# A minibinder on the EHMT1 SET domain, side chain by side chain

The starting design is a 66-residue minibinder that lays one strand and one helix against the SET domain of the mouse histone-lysine N-methyltransferase EHMT1.

Target sequence: ARLQLYRTQDMGWGVRSLQDIPLGTFVCEYVGELISDSEADVREEDSYLFDLDNKDGEVYCIDARFYGNVSRFINHHCEPNLVPVRVFMSHQDLRFPRIAFFSTRLIQAGEQLGFDYG

Starting binder: MELYFINNIFTFIDDDGNTTILSKKELIQTLKDSGDDKDFDNMSDYDLVFNAAAYFFYLYLKRKMQ

Predicted starting complex, target first:
């Protein structure tokens, strides 16, 4: 889907869809720098961190502050139209899933994207 | 929910804990049977996995709306 970064009415950044997005559609990936939980703890700015929960107890994060795509600007919504899904492919190490956003309902063209930050 | 594609085995685990396990061949057949006419046989594993994720997530959402 075509996504647009725009300035919202509250003067923060947001991401909206330029086209209708059907229910259950892959929208975008949360892209950034892969860092350990220890490195994430020492970084002062945590607004762009996405925690990767893995099954072996080790925690890694994607930090999209300096390197990332438009998904780092997707705002929090309590009734979100996106859900993150952890995707594990051909990895012997379950610490490093990819994070894929899928639509939870029809998203109309012009509608702002959001997911539940938790 | 989580999705695995490891050693040609697809695993989808929804938020209720329901688990679907399919071989790559079974996955491709399942997607074809859904009525989607994409060329699944010639897809990369990456594209196949994301199509699978979309389909099973959609089924999960339909079930929750009942």
């Amino acid at each position: 889907a075509r996504l647009q970064l725009y300035r919202t009415q509250d003067m923060g950044w947001g991401v909206r869809s330029l086209q209708d997005i059907p229910l259950g559609t892959f929208v975008c990936e949360y892209v950034g720098e892969l860092i350990s939980d220890s490195e994430a703890d020492v970084r002062e700015e945590d607004s762009y961190l996405f925690d990767l929960d893995n099954k072996d107890g080790e925690v890694y994060c994607i930090d999209a502050r300096f390197y990332g795509n438009v998904s780092r600007f997707i705002n929090h919504h309590c009734e979100p139209n996106l859900v993150p899904v952890r995707v594990f492919m051909s990895h012997q190490d379950l610490r490093f899933p990819r994070i894929a956003f899928f639509s939870t309902r029809l998203i109309q063209a012009g509608e702002q994207l959001g997911f539940d930050y938790g | 929910m989580e999705l695995y594609f490891i050693n040609n085995i697809f695993t989808f685990i929804d938020d209720d804990g329901n688990t679907t396990i399919l071989s790559k061949k079974e996955l491709i057949q399942t997607l074809k049977d859904s009525g989607d006419d994409k060329d699944f046989d010639n897809m990369s594993d990456y594209d196949l996995v994301f199509n699978a994720a979309a389909y099973f997530f959609y089924l999960y959402l339909k079930r929750k709306m009942q």

The binder's first strand pairs with a target strand, with L3 and F5 making backbone hydrogen bonds along the target's R86, F88 and S90. Its second helix covers a largely hydrophobic surface that includes the target's M89, F26, F102 and L23.

All structures and effects here are computed, and none has been confirmed by experiment. Each step mutates the incumbent, the best design so far, and is compared with it.

## The paired strand and the helix ends

Does L3V/L61F bind more poorly than the starting design? No, it is predicted to bind more strongly and becomes the incumbent. The shorter V3 keeps leucine's backbone bonds and its contact with target V87, while F61 stays on target T104 but leaves L23. Valine's preference for strands may help, though either mutation could be responsible.

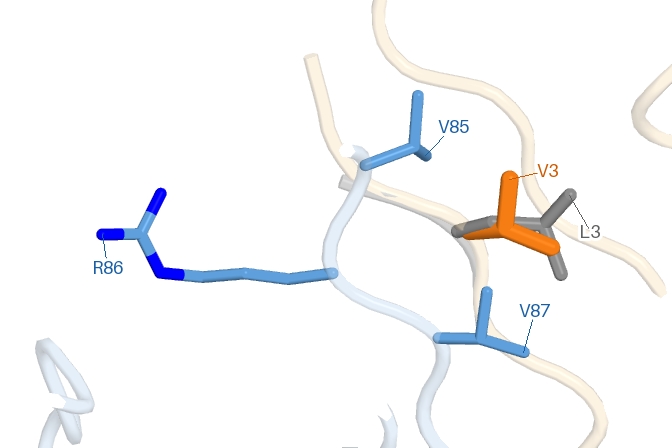
L3V beside target V85, R86 and V87, with the old side chain gray, the new one orange and target residues blue. Each close-up shows one of several predicted models, with close polar atoms joined by dashes; some don't hold up in repeat predictions, and the text doesn't count them.

Does F5Y/Y46Q compromise recognition of the target? No, predicted recognition is about the same, and the incumbent stays. Y5 preserves the strand pairing and still rests on target M89. On the helix, Q46 trades tyrosine's hydrogen bond to target E29 for one to R98, perhaps an even exchange.

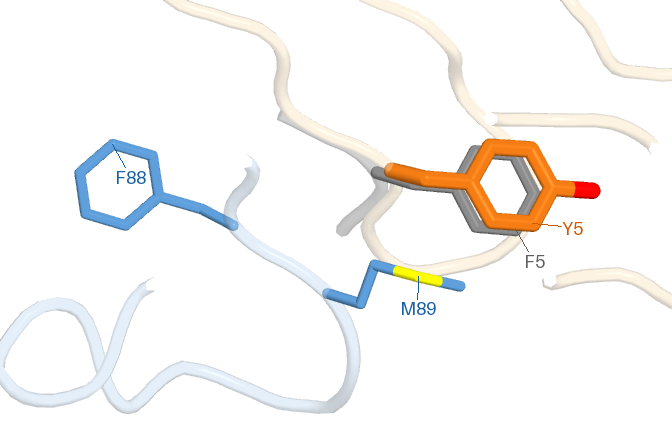
F5Y with target F88 and M89.

Is V3M likely to make the binder stickier? No, it is predicted to be less sticky. V3 sits in the paired strand against target V87, whereas the methionine variant cannot be placed reliably. A longer side chain may fit poorly here, but there are no dependable contacts to confirm that.

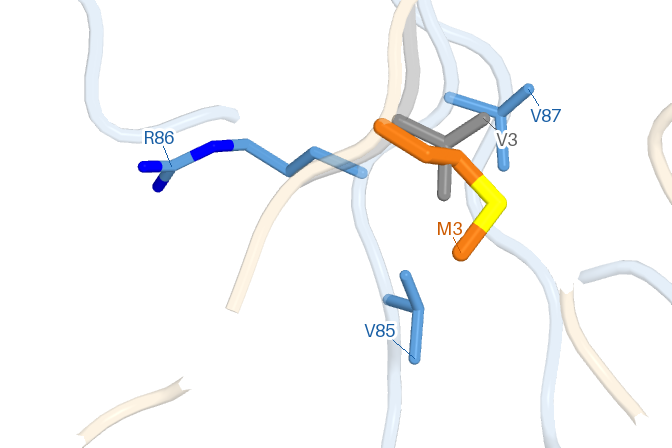
V3M with target V85, R86 and V87.

Should we expect F61Y to bind worse than the incumbent? No, about the same, so it is not kept. Near the helix's end, tyrosine holds on to target T104 and also reaches L23. The added hydroxyl seems to be tolerated without contributing much.

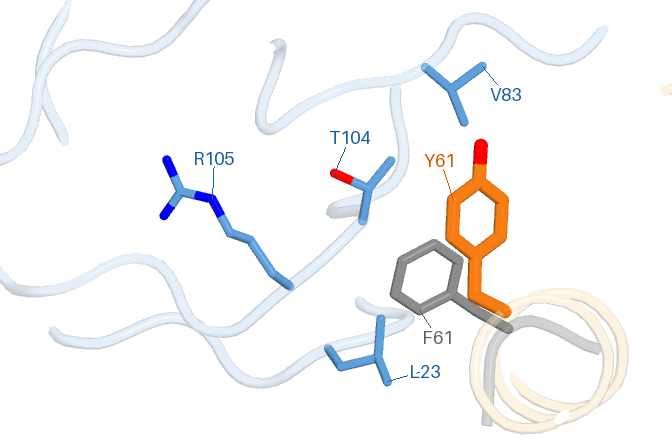
F61Y among target L23, V83, T104 and R105.

Is Y4L a poorer binder than the incumbent? No, predicted binding is comparable. Leucine lies against target F88 just as tyrosine does, suggesting that this strand position does not need an aromatic ring.

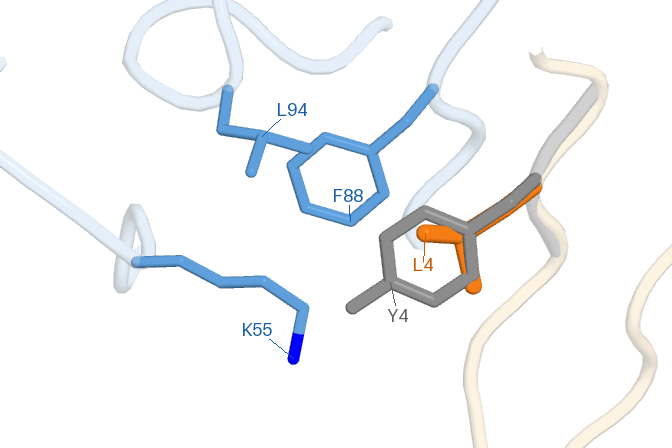
Y4L with target K55, F88 and L94.

Does Y4I/Y46L impair recognition? No, modelled recognition is essentially unaffected. I4 maintains the contact with target F88. L46 gives up the hydrogen bond to target E29 and lies against M89 and R98, so that bond appears replaceable.

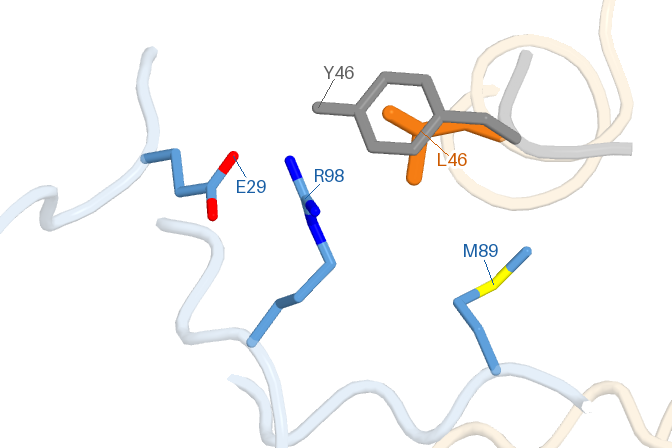
Y46L near target E29, M89 and R98.

Might M1F/Y4M/Y58V/K62W make the binder stickier? No, predicted affinity is about unchanged. F1 adds a contact with target V83 and a backbone bond to R86. M4 and V58 keep their target partners, F88 and L23, and W62 finds no lasting one. Elsewhere the strand gains backbone bonds to target S90 while the helix loses some packing on F102 and T104, so the changes may cancel.

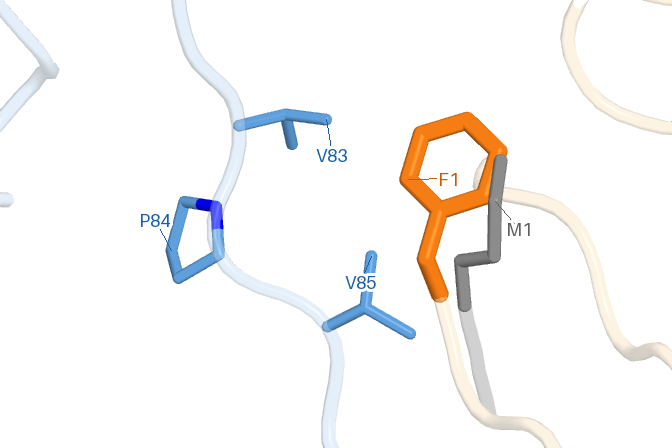
M1F beside target V83, P84 and V85.

Should E2Y/V3W/F5Y/V49W bind worse than the incumbent? Yes, it is predicted to bind far worse. The original residues touch target F88, V87 and M89, but the variant has no trustworthy bound arrangement. Since F5Y is tolerated in an earlier pair, crowding by the tryptophans is a plausible cause, though no mutation is isolated.

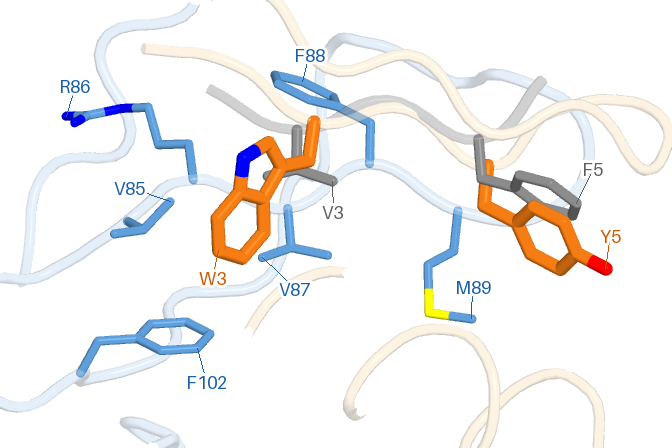
V3W and F5Y with target V85, R86, V87, F88, M89 and F102.

## The helix face and the neighboring strand

Does I6Q/Y46Q/F50L/F57Q bind more weakly? No, computed binding is comparable. Q6 loses target L94, Q46 only grazes M89 and R98, and L50 keeps F26 but leaves V87 and A100. Q57 covers less of the target than phenylalanine, yet hydrogen bonds to the S103 backbone. That bond and a new backbone bond from binder M1 to target R86 may offset the lost packing.

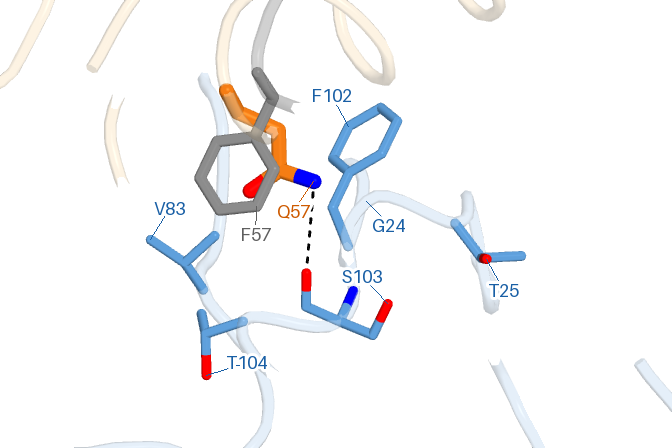
F57Q among target G24, T25, V83, F102, S103 and T104.

Is recognition compromised by Y46E/F61N? No, it is predicted to hold roughly steady. E46 loses the bond to target E29 and, despite its negative charge, only brushes R98 and M89. N61 touches target L23 in place of T104. The contacts do not explain why these losses cost so little.

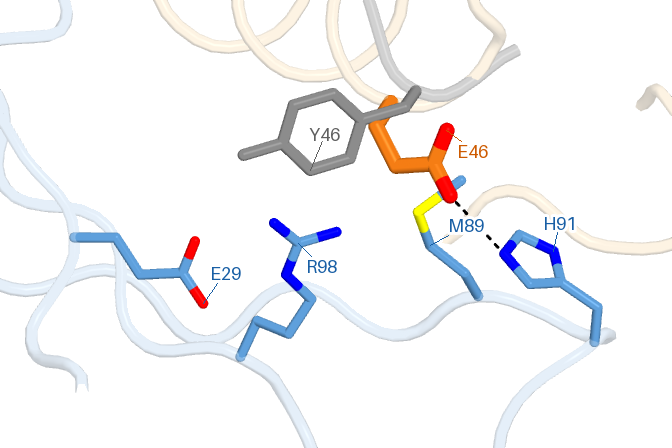
Y46E near target E29, M89, H91 and R98.

Is D15L/T19V/Y46D/F50I likely to be stickier? Yes, it is predicted to be stickier, and it becomes the incumbent. D46 replaces the bond to target E29 with a hydrogen bond to H91 and a salt bridge to R98. I50 keeps target F26 and exchanges V87 and A100 for F102. Binder positions 15 and 19 make no stable contact before or after, so the helix mutations are the likelier contributors, though neither is tested alone.

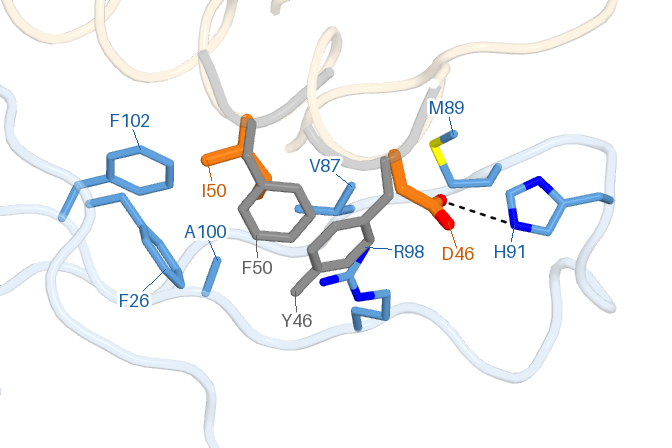
F50I and Y46D with target F26, V87, M89, H91, R98, A100 and F102.

Should we expect weaker binding from V3A/N7L? Yes, it is predicted to fall below the incumbent. A3 keeps the backbone bonds but loses valine's packing against target V85 and V87. Binder loop position 7 only skims target S90 either way, which points to alanine being too small.

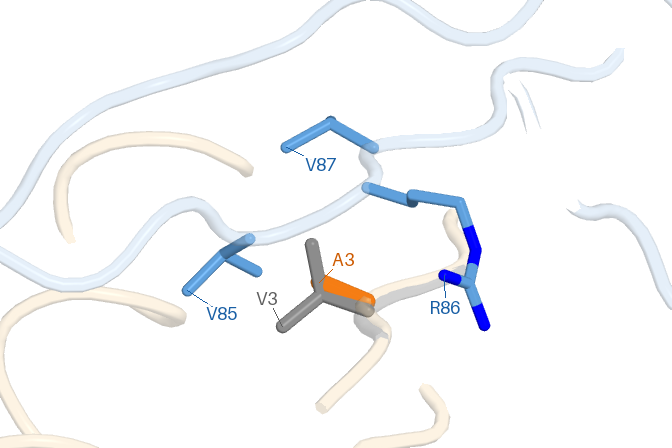
V3A beside target V85, R86 and V87.

Does N7L/D46H bind more poorly than the incumbent? Yes, modelled binding is weaker. H46 hydrogen bonds to target R98 but lacks aspartate's salt bridge and its bond to H91, while L7 has no consistent contact. The lost charge is a reasonable explanation, but N7L appears in both this step and the previous one and may share the blame.

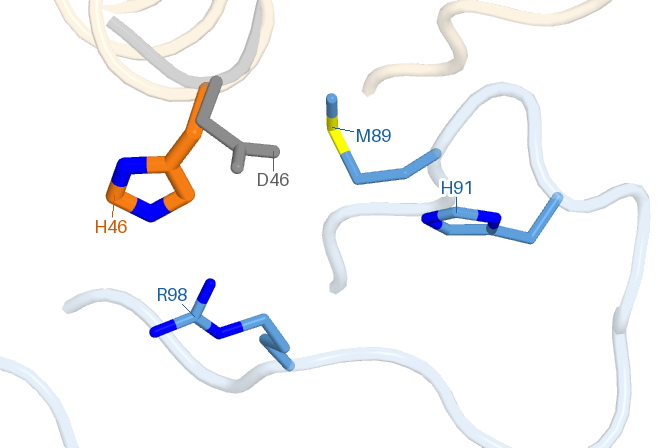
D46H with target M89, H91 and R98.

Does D46K/Y58I hurt recognition? Yes, predicted recognition suffers. Lysine puts a positive charge beside target R98, where aspartate offers a complementary one, and I58 shifts from target L23 to G24. Repulsion probably contributes, although binder V3 and V49 also lose their hold on target V87.

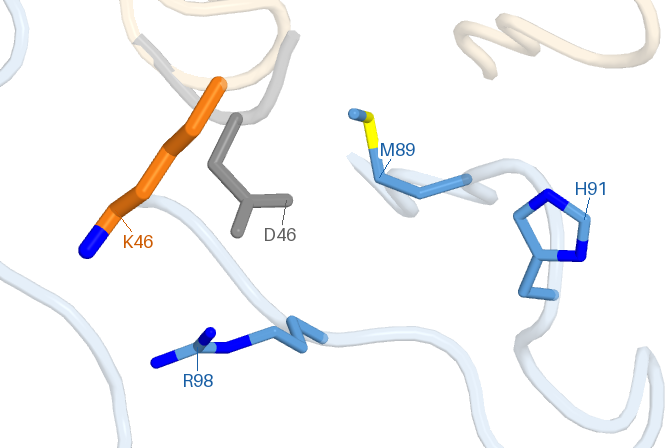
D46K with target M89, H91 and R98.

Could A54Q tighten binding? No, predicted binding hardly moves, and alanine stays. In mid-helix, A54 touches target F102, and glutamine adds T25, F26 and a hydrogen bond to the F26 backbone. Binder V3 and I50 meanwhile lose target V87 and F102 respectively, possibly erasing the benefit.

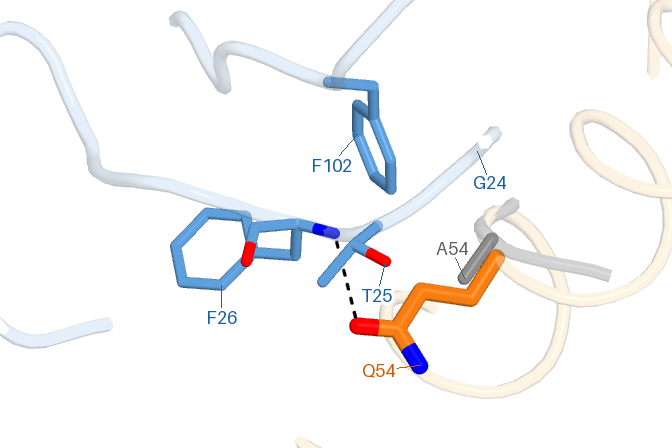
A54Q beside target G24, T25, F26 and F102.

Should F57V bind worse than the incumbent? No, it is predicted to bind far better and is carried forward. Phenylalanine touches target V85 and F102, while valine keeps only F102. Elsewhere, binder M1 now reaches target V83 and binder M65 reaches target R105. The smaller side chain may let the surrounding interface settle closer.

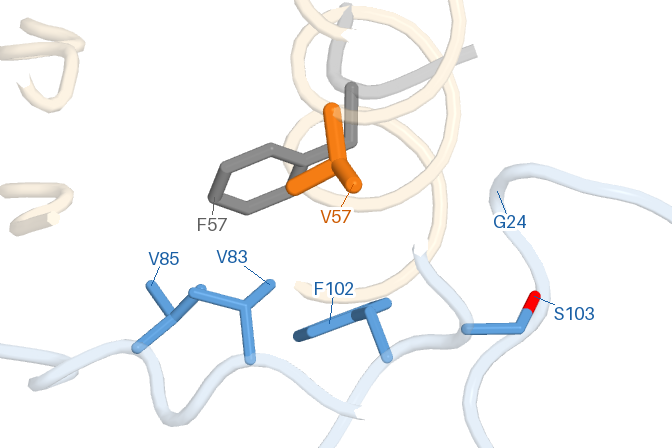
F57V among target G24, V83, V85, F102 and S103.

## The binder's ends, around target V83

Is Y4F/I21T/F61Y/R63K a weaker binder? No, its predicted binding is comparable, and the incumbent remains. F4 still meets target F88, and Y61 keeps L23, V83 and T104. Binder positions 21 and 63 stay off the interface. Binder M65 loses target R105, apparently at little cost.

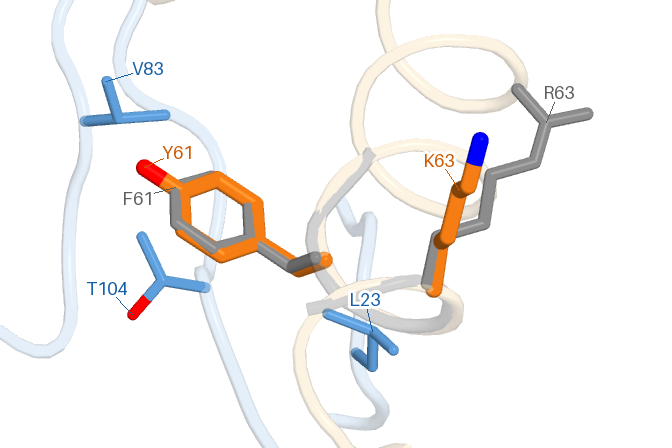
F61Y and R63K with target L23, V83 and T104.

Does M1L/F61L compromise recognition? Yes, computed recognition is poorer. L1 reproduces methionine's contacts, but L61 no longer reaches target V83, and binder I50 and V57 both slip off target F102. This suggests a less well seated helix, although the two mutations cannot be separated.

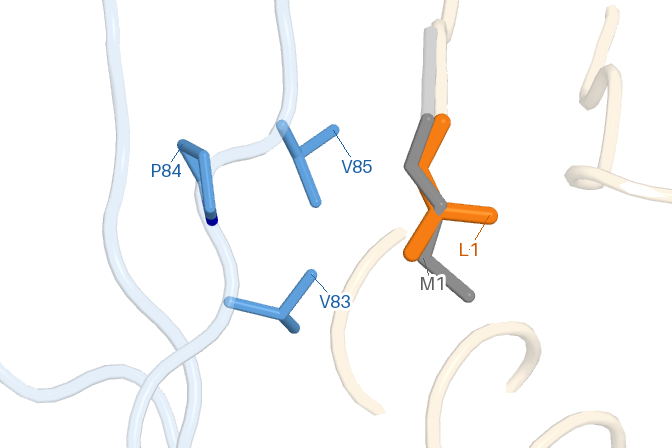
M1L beside target V83, P84 and V85.

Is M1K/A54D likely to make the binder stickier? No, it is predicted to be far less sticky. K1 keeps the backbone bond to target R86 but loses V83 and V85 and brings a positive charge near that arginine. D54 adds contacts with target G24 and T25 and a bond to the F26 backbone, yet sets a carboxylate against F102. Charge repulsion and the cost of burying an acid could both contribute.

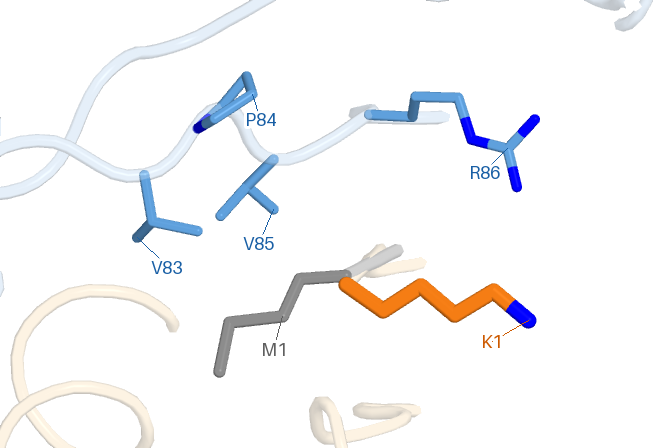
M1K with target V83, P84, V85 and R86.

## The whole interface

The best design overall carries L3V/D15L/T19V/Y46D/F50I/F57V/L61F. Its interface is confidently modelled, and it is predicted to bind far better than the start.

Final sequence: MEVYFINNIFTFIDLDGNVTILSKKELIQTLKDSGDDKDFDNMSDDDLVINAAAYFVYLYFKRKMQ

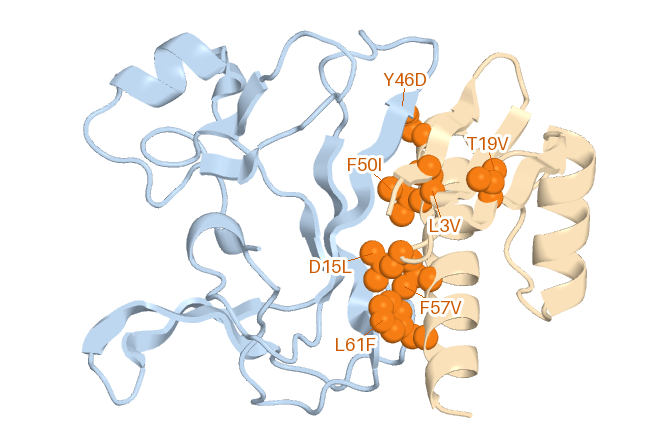
The final complex, with the target pale blue, the binder pale orange and side chains that differ from the start as orange spheres.

The predictions favor a binder whose positions 1, 3 and 5 pair through the backbone with target R86, F88 and S90. Valine suits position 3, where variants carrying alanine, methionine or tryptophan fare worse. Methionine serves well at position 1, and position 4 accepts a range of hydrophobic side chains against target F88.

On the helix, they favor compact nonpolar residues around target F102: I50, A53, A54 and, with the clearest evidence, valine rather than phenylalanine at 57. Neutral glutamine is tolerated at 54. Aspartate appears to suit position 46 near target H91 and R98, though only its H91 bond persists in the final model. At 61, phenylalanine or tyrosine spans target L23, V83 and T104.

Judging from the combined mutations, the predictions argue against positive charge at binder positions 1 and 46, each beside a target arginine, and against an acid at 54, next to target F102.